# Designing a minibinder for a bacterial winged helix-turn-helix regulator

The target is a winged helix-turn-helix transcriptional regulator from bacteria.

Target sequence: MAVVVSTFQALADPTRLKILYALTKQTCCVRDLAILVGVSESAVSHQLRLLRDRHLVRQKRAGNVIYYSLDDGHLAVLFREAEHHADHVYQGIPDHPYFLDDTTHSPEK

Starting binder sequence: SRFRRRRMRILRIALRDAARYYGLPPEEERLILENLEPDAESMIRLGALVAERGSRKALRIVFRLFIIYVMLADEDRREARAEAAEEGGGHQ

All structures and binding outcomes here are computational predictions, and none has been measured.

## F66V, M71F and G90S

Is there any binding penalty from combining F66V, M71F and G90S? Yes, a penalty is predicted. Binder positions 66 and 71 lie in helix 4, and 90 in a loop. Neither this variant nor the start docks reliably, so contacts cannot assign blame. The starting design remains the current lead.

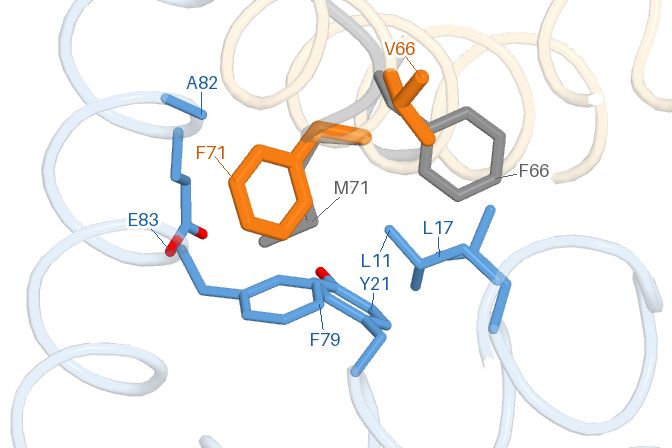
M71F and F66V near target Leu11, Leu17 and Phe79, with the old binder overlaid on the new pose, old side chains gray, new ones orange and target residues blue. Throughout, dashed lines are the polar contacts of just the one model drawn; some don't hold up in repeat predictions, and the text doesn't count them.

## I13L

Does I13L reduce the binder's affinity for the target? No, predicted affinity stays about the same. The mutation moves a branch along a hydrophobic side chain in helix 1, but the binder's placement remains uncertain, and it is not kept.

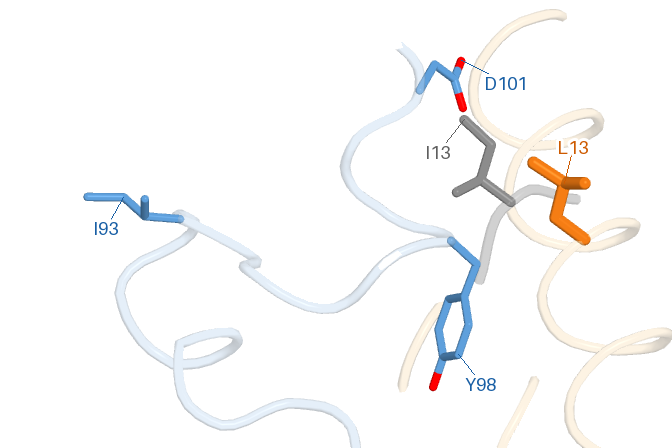
I13L near target Ile93, Tyr98 and Asp101.

## D74H

Is the D74H variant better, worse or the same as the current lead? Worse, by prediction, and it is dropped. Helix 4 loses a negative charge, but without a dependable binding mode we cannot trace the loss to a contact.

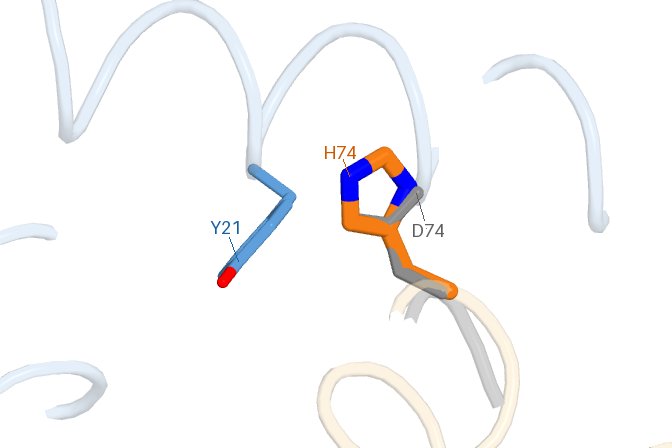
D74H near target Tyr21, with the old binder overlaid on the new pose.

## E86R

How does E86R affect the bound state? The modelled bound state is essentially unaltered. Reversing this charge in helix 4 leaves the docking unresolved, and the current lead stands.

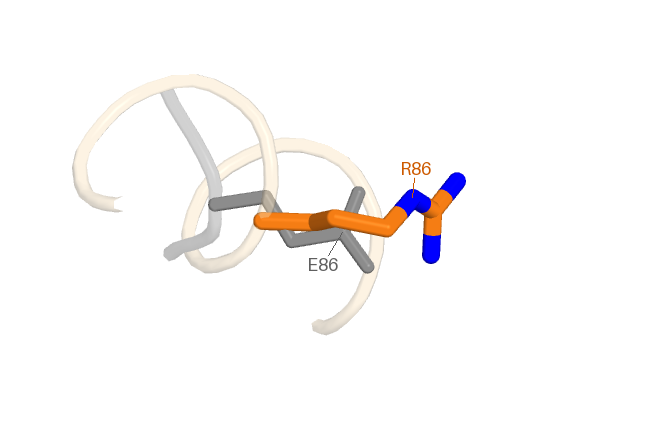
E86R, with the old binder overlaid on the new pose and no target residue close enough to draw.

## R78K

With R78K, is binding tightened or loosened? Seemingly neither, in the model. One positive side chain replaces another in helix 4, still with no trustworthy placement, so Arg78 stays.

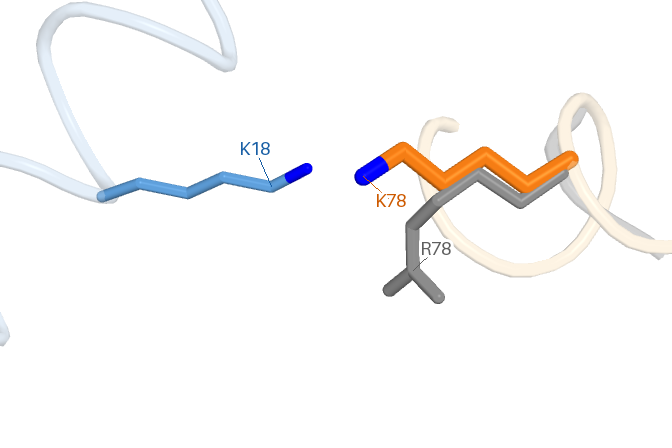
R78K near target Lys18, with the old binder overlaid on the new pose.

## R64I, V70T and Q92H

In what direction, if any, do R64I, V70T and Q92H move binding? Upward, the prediction says, and this variant becomes the current lead.

Where there was no reliable interface, helix 4 now has a defined seat. Binder Ile64 rests against target Ala82 and His85, a surface that plausibly suits a compact hydrophobic group better than a charged arginine. Binder Thr70 keeps valine's branched shape but adds a hydroxyl: it hydrogen-bonds to the backbone of target Leu11 while touching Pro14 and Leu17. The binder's loop residue His92 finds no lasting partner. Because the three arrive together, none can take sole credit.

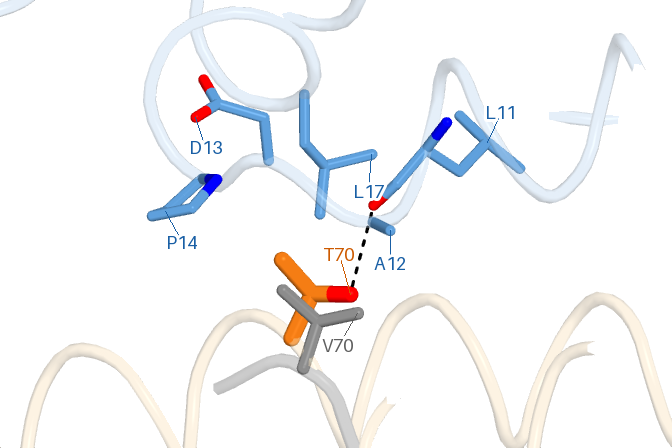
V70T beside target Leu11, Ala12, Asp13, Pro14 and Leu17.

## M71F

Does M71F on its own carry a binding penalty? None is predicted, and no bonus either. Binder Met71 touches target Leu17, Lys18 and Phe99, whereas phenylalanine touches Leu17 and Tyr21.

Elsewhere, binder Tyr22 switches its hydrogen bond from target His85 to Glu81, binder Ile67 reaches target Leu78, and binder Ile44 leaves target Gln9. These exchanges appear to cancel, and Met71 stays.

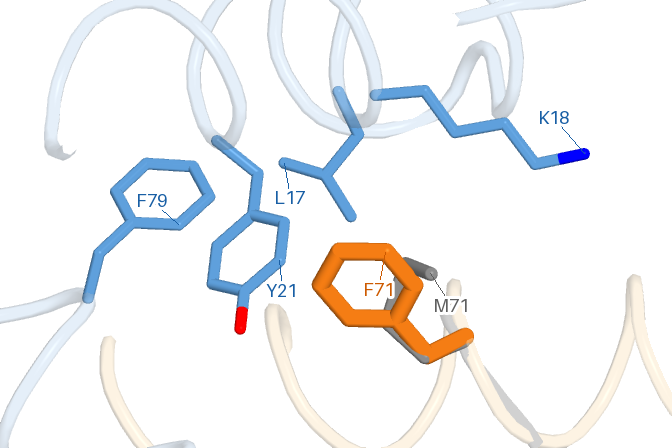
M71F among target Leu17, Lys18, Tyr21 and Phe79, with the old binder overlaid on the new pose.

## D17L, Y21P and I44V

Do D17L, Y21P and I44V reduce affinity? Yes, predicted affinity falls, and the set is discarded. In the current lead, helix 1 uses Asp17 to hydrogen-bond to target His88 and Tyr21 to lean on target His85, while Ile44 in helix 3 meets target Gln9.

The variant no longer docks convincingly. Leucine cannot make that hydrogen bond, proline tends to disrupt helices, and valine has less reach than isoleucine. Any of these could contribute.

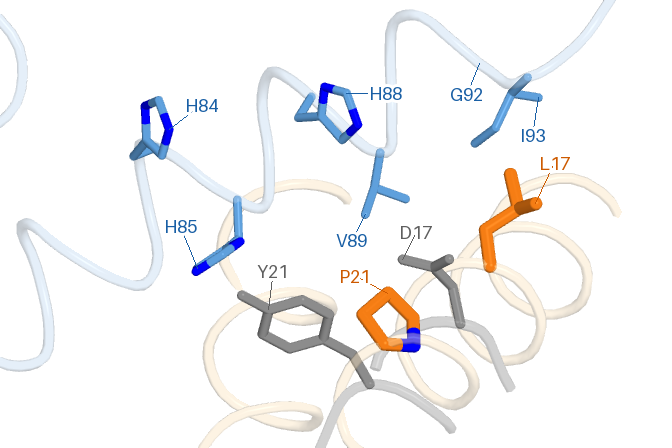
D17L and Y21P near target His84, His85, His88 and Val89.

## F66V

Is F66V alone better, worse or the same for binding? Far better, as computed, and it joins the current lead.

Both phenylalanine and valine at this helix 4 position touch target Phe8, Leu11 and Ala12. The visible changes are elsewhere: binder Ile44 gains target Ala12, binder Ile67 gains target Leu78, and binder Tyr22 moves its hydrogen bond from target His85 to Glu81. The smaller side chain may let the helices settle more snugly. F66V was also in the unsuccessful first trial, a reminder that a group's outcome on one background need not describe each member.

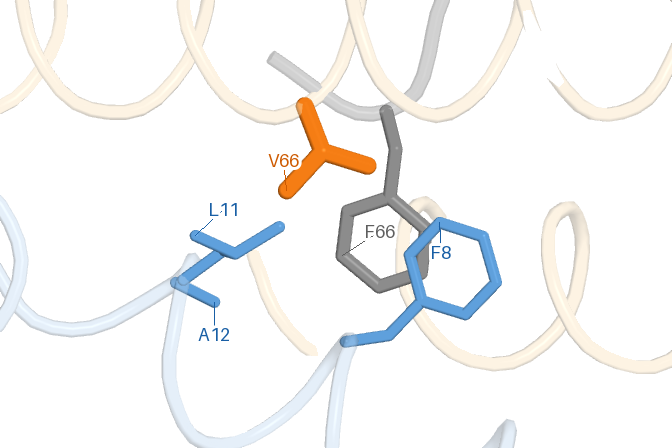
F66V against target Phe8, Leu11 and Ala12.

## V66A

What does V66A do to the bound state? It is predicted to destabilise it greatly. Alanine retains target Phe8 but no longer reaches Leu11 or Ala12, and binder Thr70 loses touch with target Asp13.

Taken together, the variants suggest a preferred size: phenylalanine seems too bulky for this hydrophobic patch and alanine too small to cover it. Val66 stays.

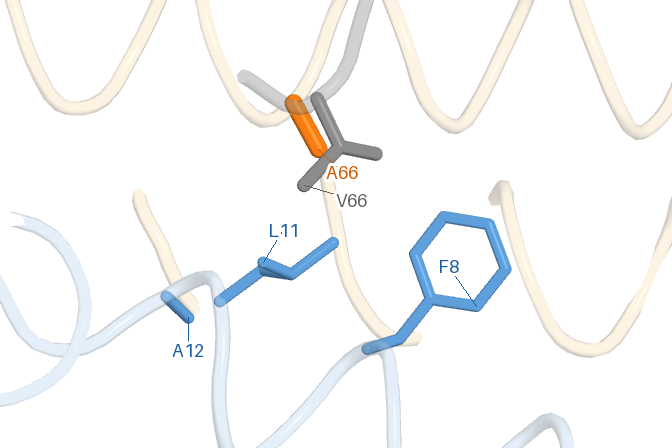
V66A facing target Phe8, Leu11 and Ala12.

## V62A

Does V62A tighten or loosen binding? It tightens it, by the look of the model, and is carried forward. Position 62 lies one helical turn from Val66 and touches target Phe8 with either side chain, so the contacts do not explain the gain. Alanine may ease crowding around the ring, or help through its greater preference for helices.

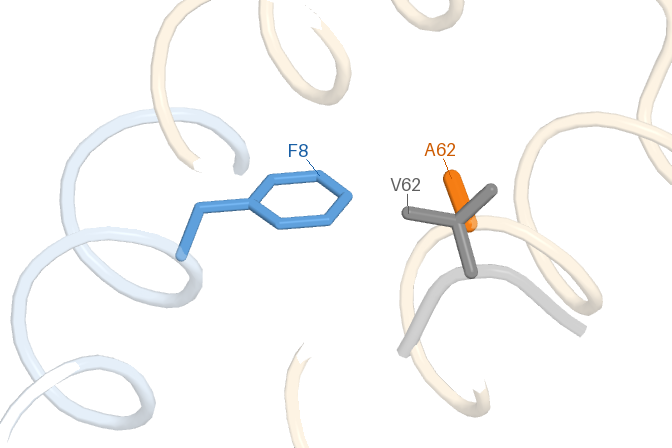
V62A beside target Phe8.

## I13L on the updated binder

Which way, if any, does I13L move binding now? Upward, in the prediction, and Leu13 enters the current lead. Either side chain at this helix 1 position contacts target Val89.

Further away, binder Ala51 and Glu52 pick up target Met1, and binder Ile68 gains target Ala82. Meanwhile binder Tyr22 loses target His85, and binder Leu59 and Phe63 lose target Val4. This suggests a small reseating of the whole binder. The same mutation made no difference earlier, perhaps because there was no settled interface to refine.

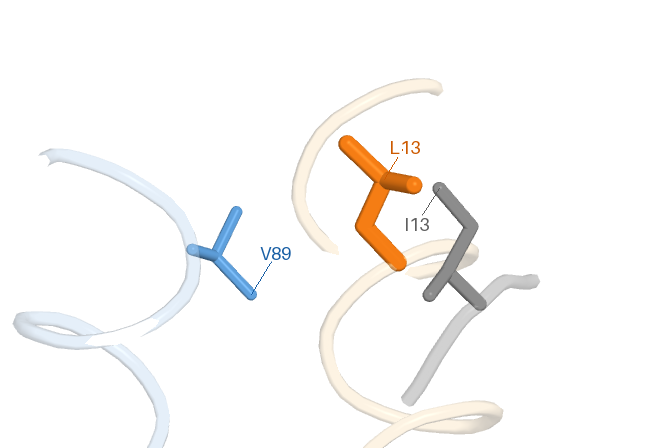
I13L beside target Val89.

## G47A

Is there a binding cost to G47A? Yes, a large one is predicted. Gly47, in binder helix 3, only grazes target Phe8, and alanine's methyl group makes fuller contact. Yet binder Ala51 loses target Val4, and binder Val66 loses target Ala12.

The methyl probably acts as a wedge where glycine allows a close approach, so one added contact disturbs the wider fit. Gly47 is retained.

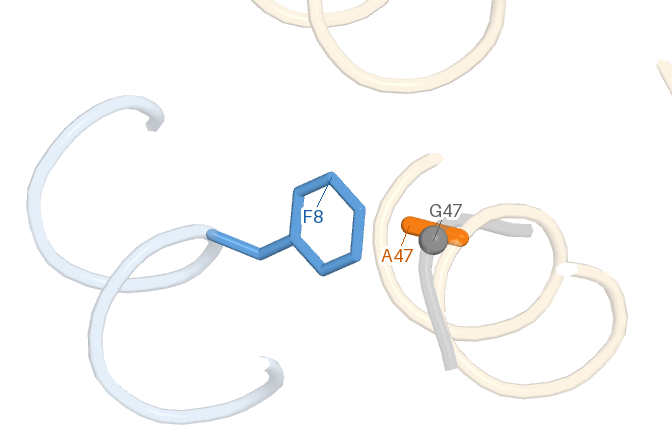
G47A beside target Phe8.

## E27D, M71F and E86R

Do E27D, M71F and E86R lower affinity? No, computed affinity is about the same. Binder positions 27, in helix 2, and 86, in helix 4, have no persistent target contact before or after.

Binder Met71 now touches target Phe79, and phenylalanine adds Leu17 and Tyr21. As before, the ring finds neighbours without an evident benefit, and the set is not adopted.

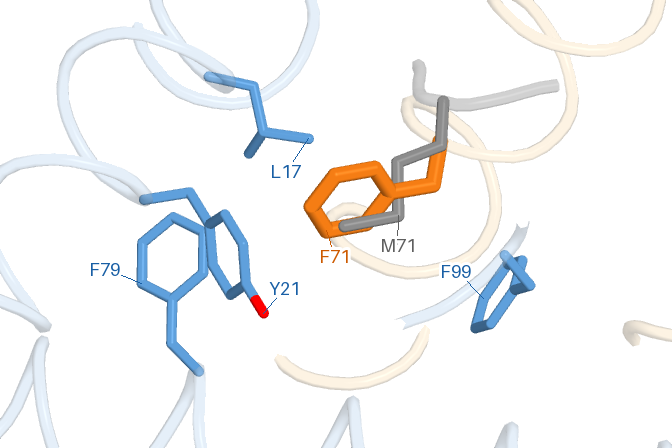
M71F among target Leu17, Tyr21, Phe79 and Phe99.

## L59F

How does the L59F variant compare with the current lead? It is predicted to be far worse, and is rejected. Leu59 in helix 4 lies against target Phe8. Phenylalanine keeps that contact and adds Val4, while binder Glu75 picks up target Pro97.

However, binder Val66 loses target Ala12, and binder Ile67 loses target Leu11 and Leu78. The larger ring seems to lever the middle of helix 4 out of its hydrophobic seat.

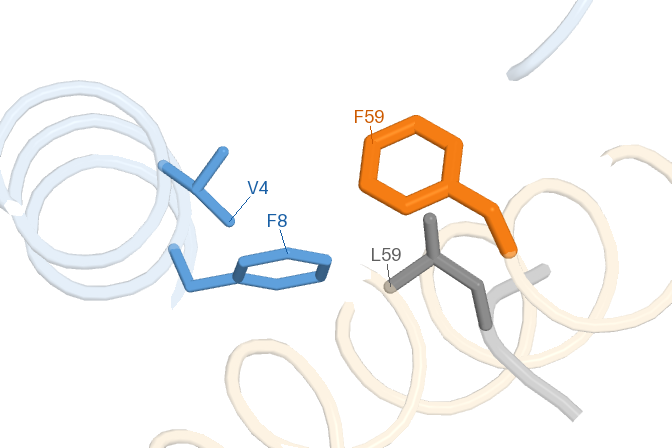
L59F near target Val4 and Phe8.

## E29R

What impact does E29R have on the bound state? Essentially none is predicted. Neither glutamate nor arginine at this helix 2 position engages the target steadily, which probably explains why reversing the charge matters so little. Glu29 stays.

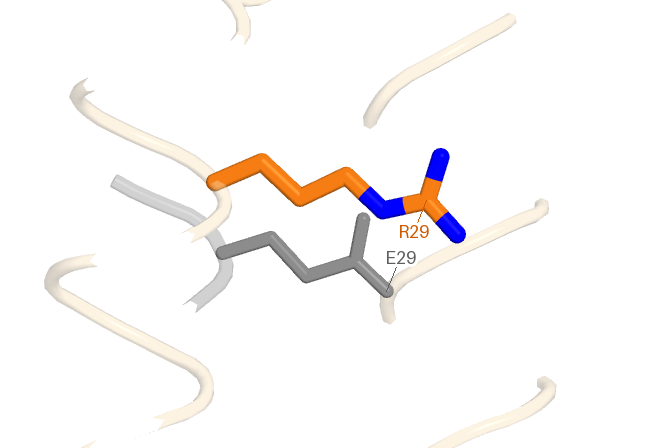
E29R, with no target residue close enough to draw.

## E79A

With E79A, does binding become tighter or looser? Apparently neither, as modelled. Although binder position 79 belongs to helix 4, it has no regular target partner as glutamate or alanine. The current lead is unchanged.

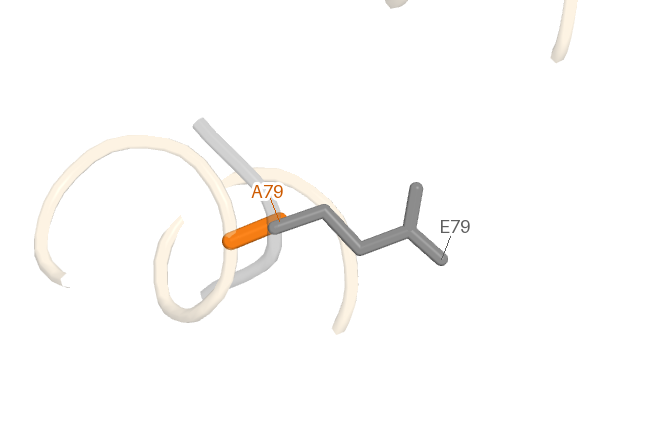
E79A, with no target residue near enough to show.

## R77E

Where does R77E take binding? It is expected to stay put. Binder Arg77 in helix 4 merely brushes target Pro14, and glutamate gives up even that. The contact seems dispensable, but with nothing gained, Arg77 remains.

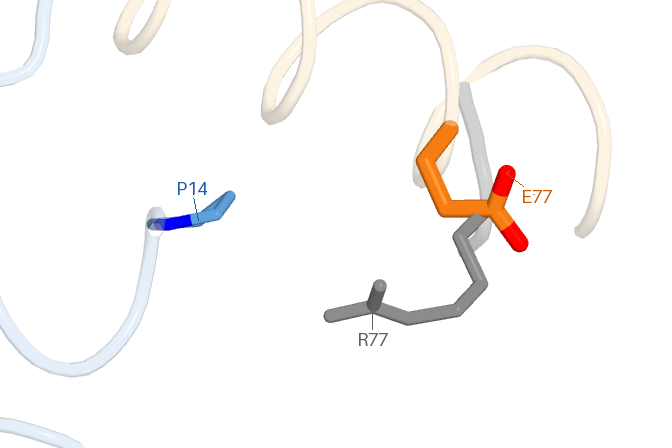
R77E near target Pro14.

## Y21G, R60Y and L72D

Is there any binding penalty from Y21G, R60Y and L72D? Yes, the prediction shows one, and the set is dropped. Glycine at binder position 21 loses the contact with target His85. In helix 4, Tyr60 lies against target Leu78 and Glu81 but forfeits arginine's salt bridge to Glu81.

Binder Asp72 hydrogen-bonds to target Tyr90, which leucine only skimmed, and binder Ile10 gains target Val89. These gains apparently fail to repay the lost ring and charge pair, though the trial cannot separate the three mutations.

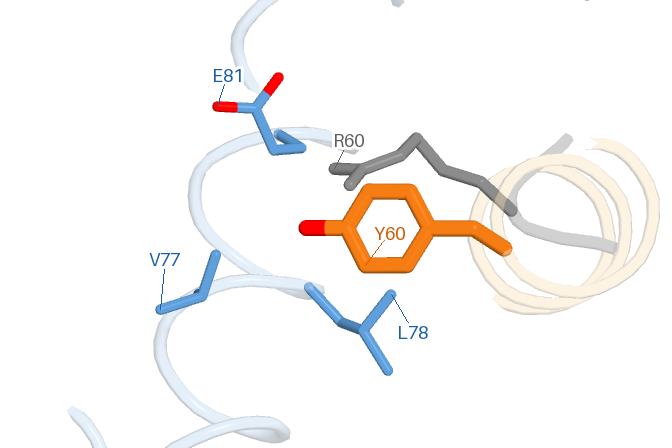
R60Y near target Val77, Leu78 and Glu81.

## The resulting design

The best design carries I13L, V62A, R64I, F66V, V70T and Q92H. It has a confidently modelled interface and is predicted to bind far better than the start.

Final binder sequence: SRFRRRRMRILRLALRDAARYYGLPPEEERLILENLEPDAESMIRLGALVAERGSRKALRIAFILVIIYTMLADEDRREARAEAAEEGGGHH

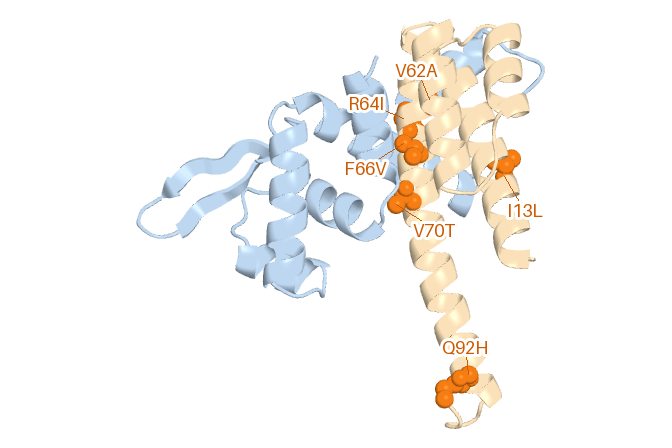
The final complex, with the target pale blue, the binder pale orange and side chains that differ from the start as orange spheres.

## What this target wants from a binder

The predictions favor a hydrophobic face on helix 4. Binder Phe63, Val66 and Ile67 together cover target Phe8, Leu11, Ala12, Leu17, Leu78 and Phe79, while binder Ile64 and Ile68 meet the helix bearing target Ala82. Binder Thr70 adds a hydrogen bond to the target backbone at Leu11, although neither it nor Ile64 was tested alone.

Size matters most around target Phe8. There the models prefer glycine at binder position 47, leucine at 59, alanine at 62 and valine at 66. They argue against extra bulk at these sites, even when it adds contacts, and against shrinking 66 to alanine.

Helix 1 supplies a second patch, with binder Leu13 on target Val89, binder Asp17 hydrogen-bonding to target His85 and His88, and binder Tyr21 against His85. Binder Tyr22 and Arg60 both engage target Glu81, and binder Asp74 pairs with target Lys18. Variants replacing Asp17, Tyr21, Arg60 or Asp74 fare worse, which favors keeping them, though the evidence comes from combined mutations or uncertain docking.

Binder position 71 accepts methionine or phenylalanine, and the charge changes at 29, 77, 79 and 86 bring no predicted benefit. Above all, the predictions favor side chains sized to let the whole hydrophobic face sit closely against the target.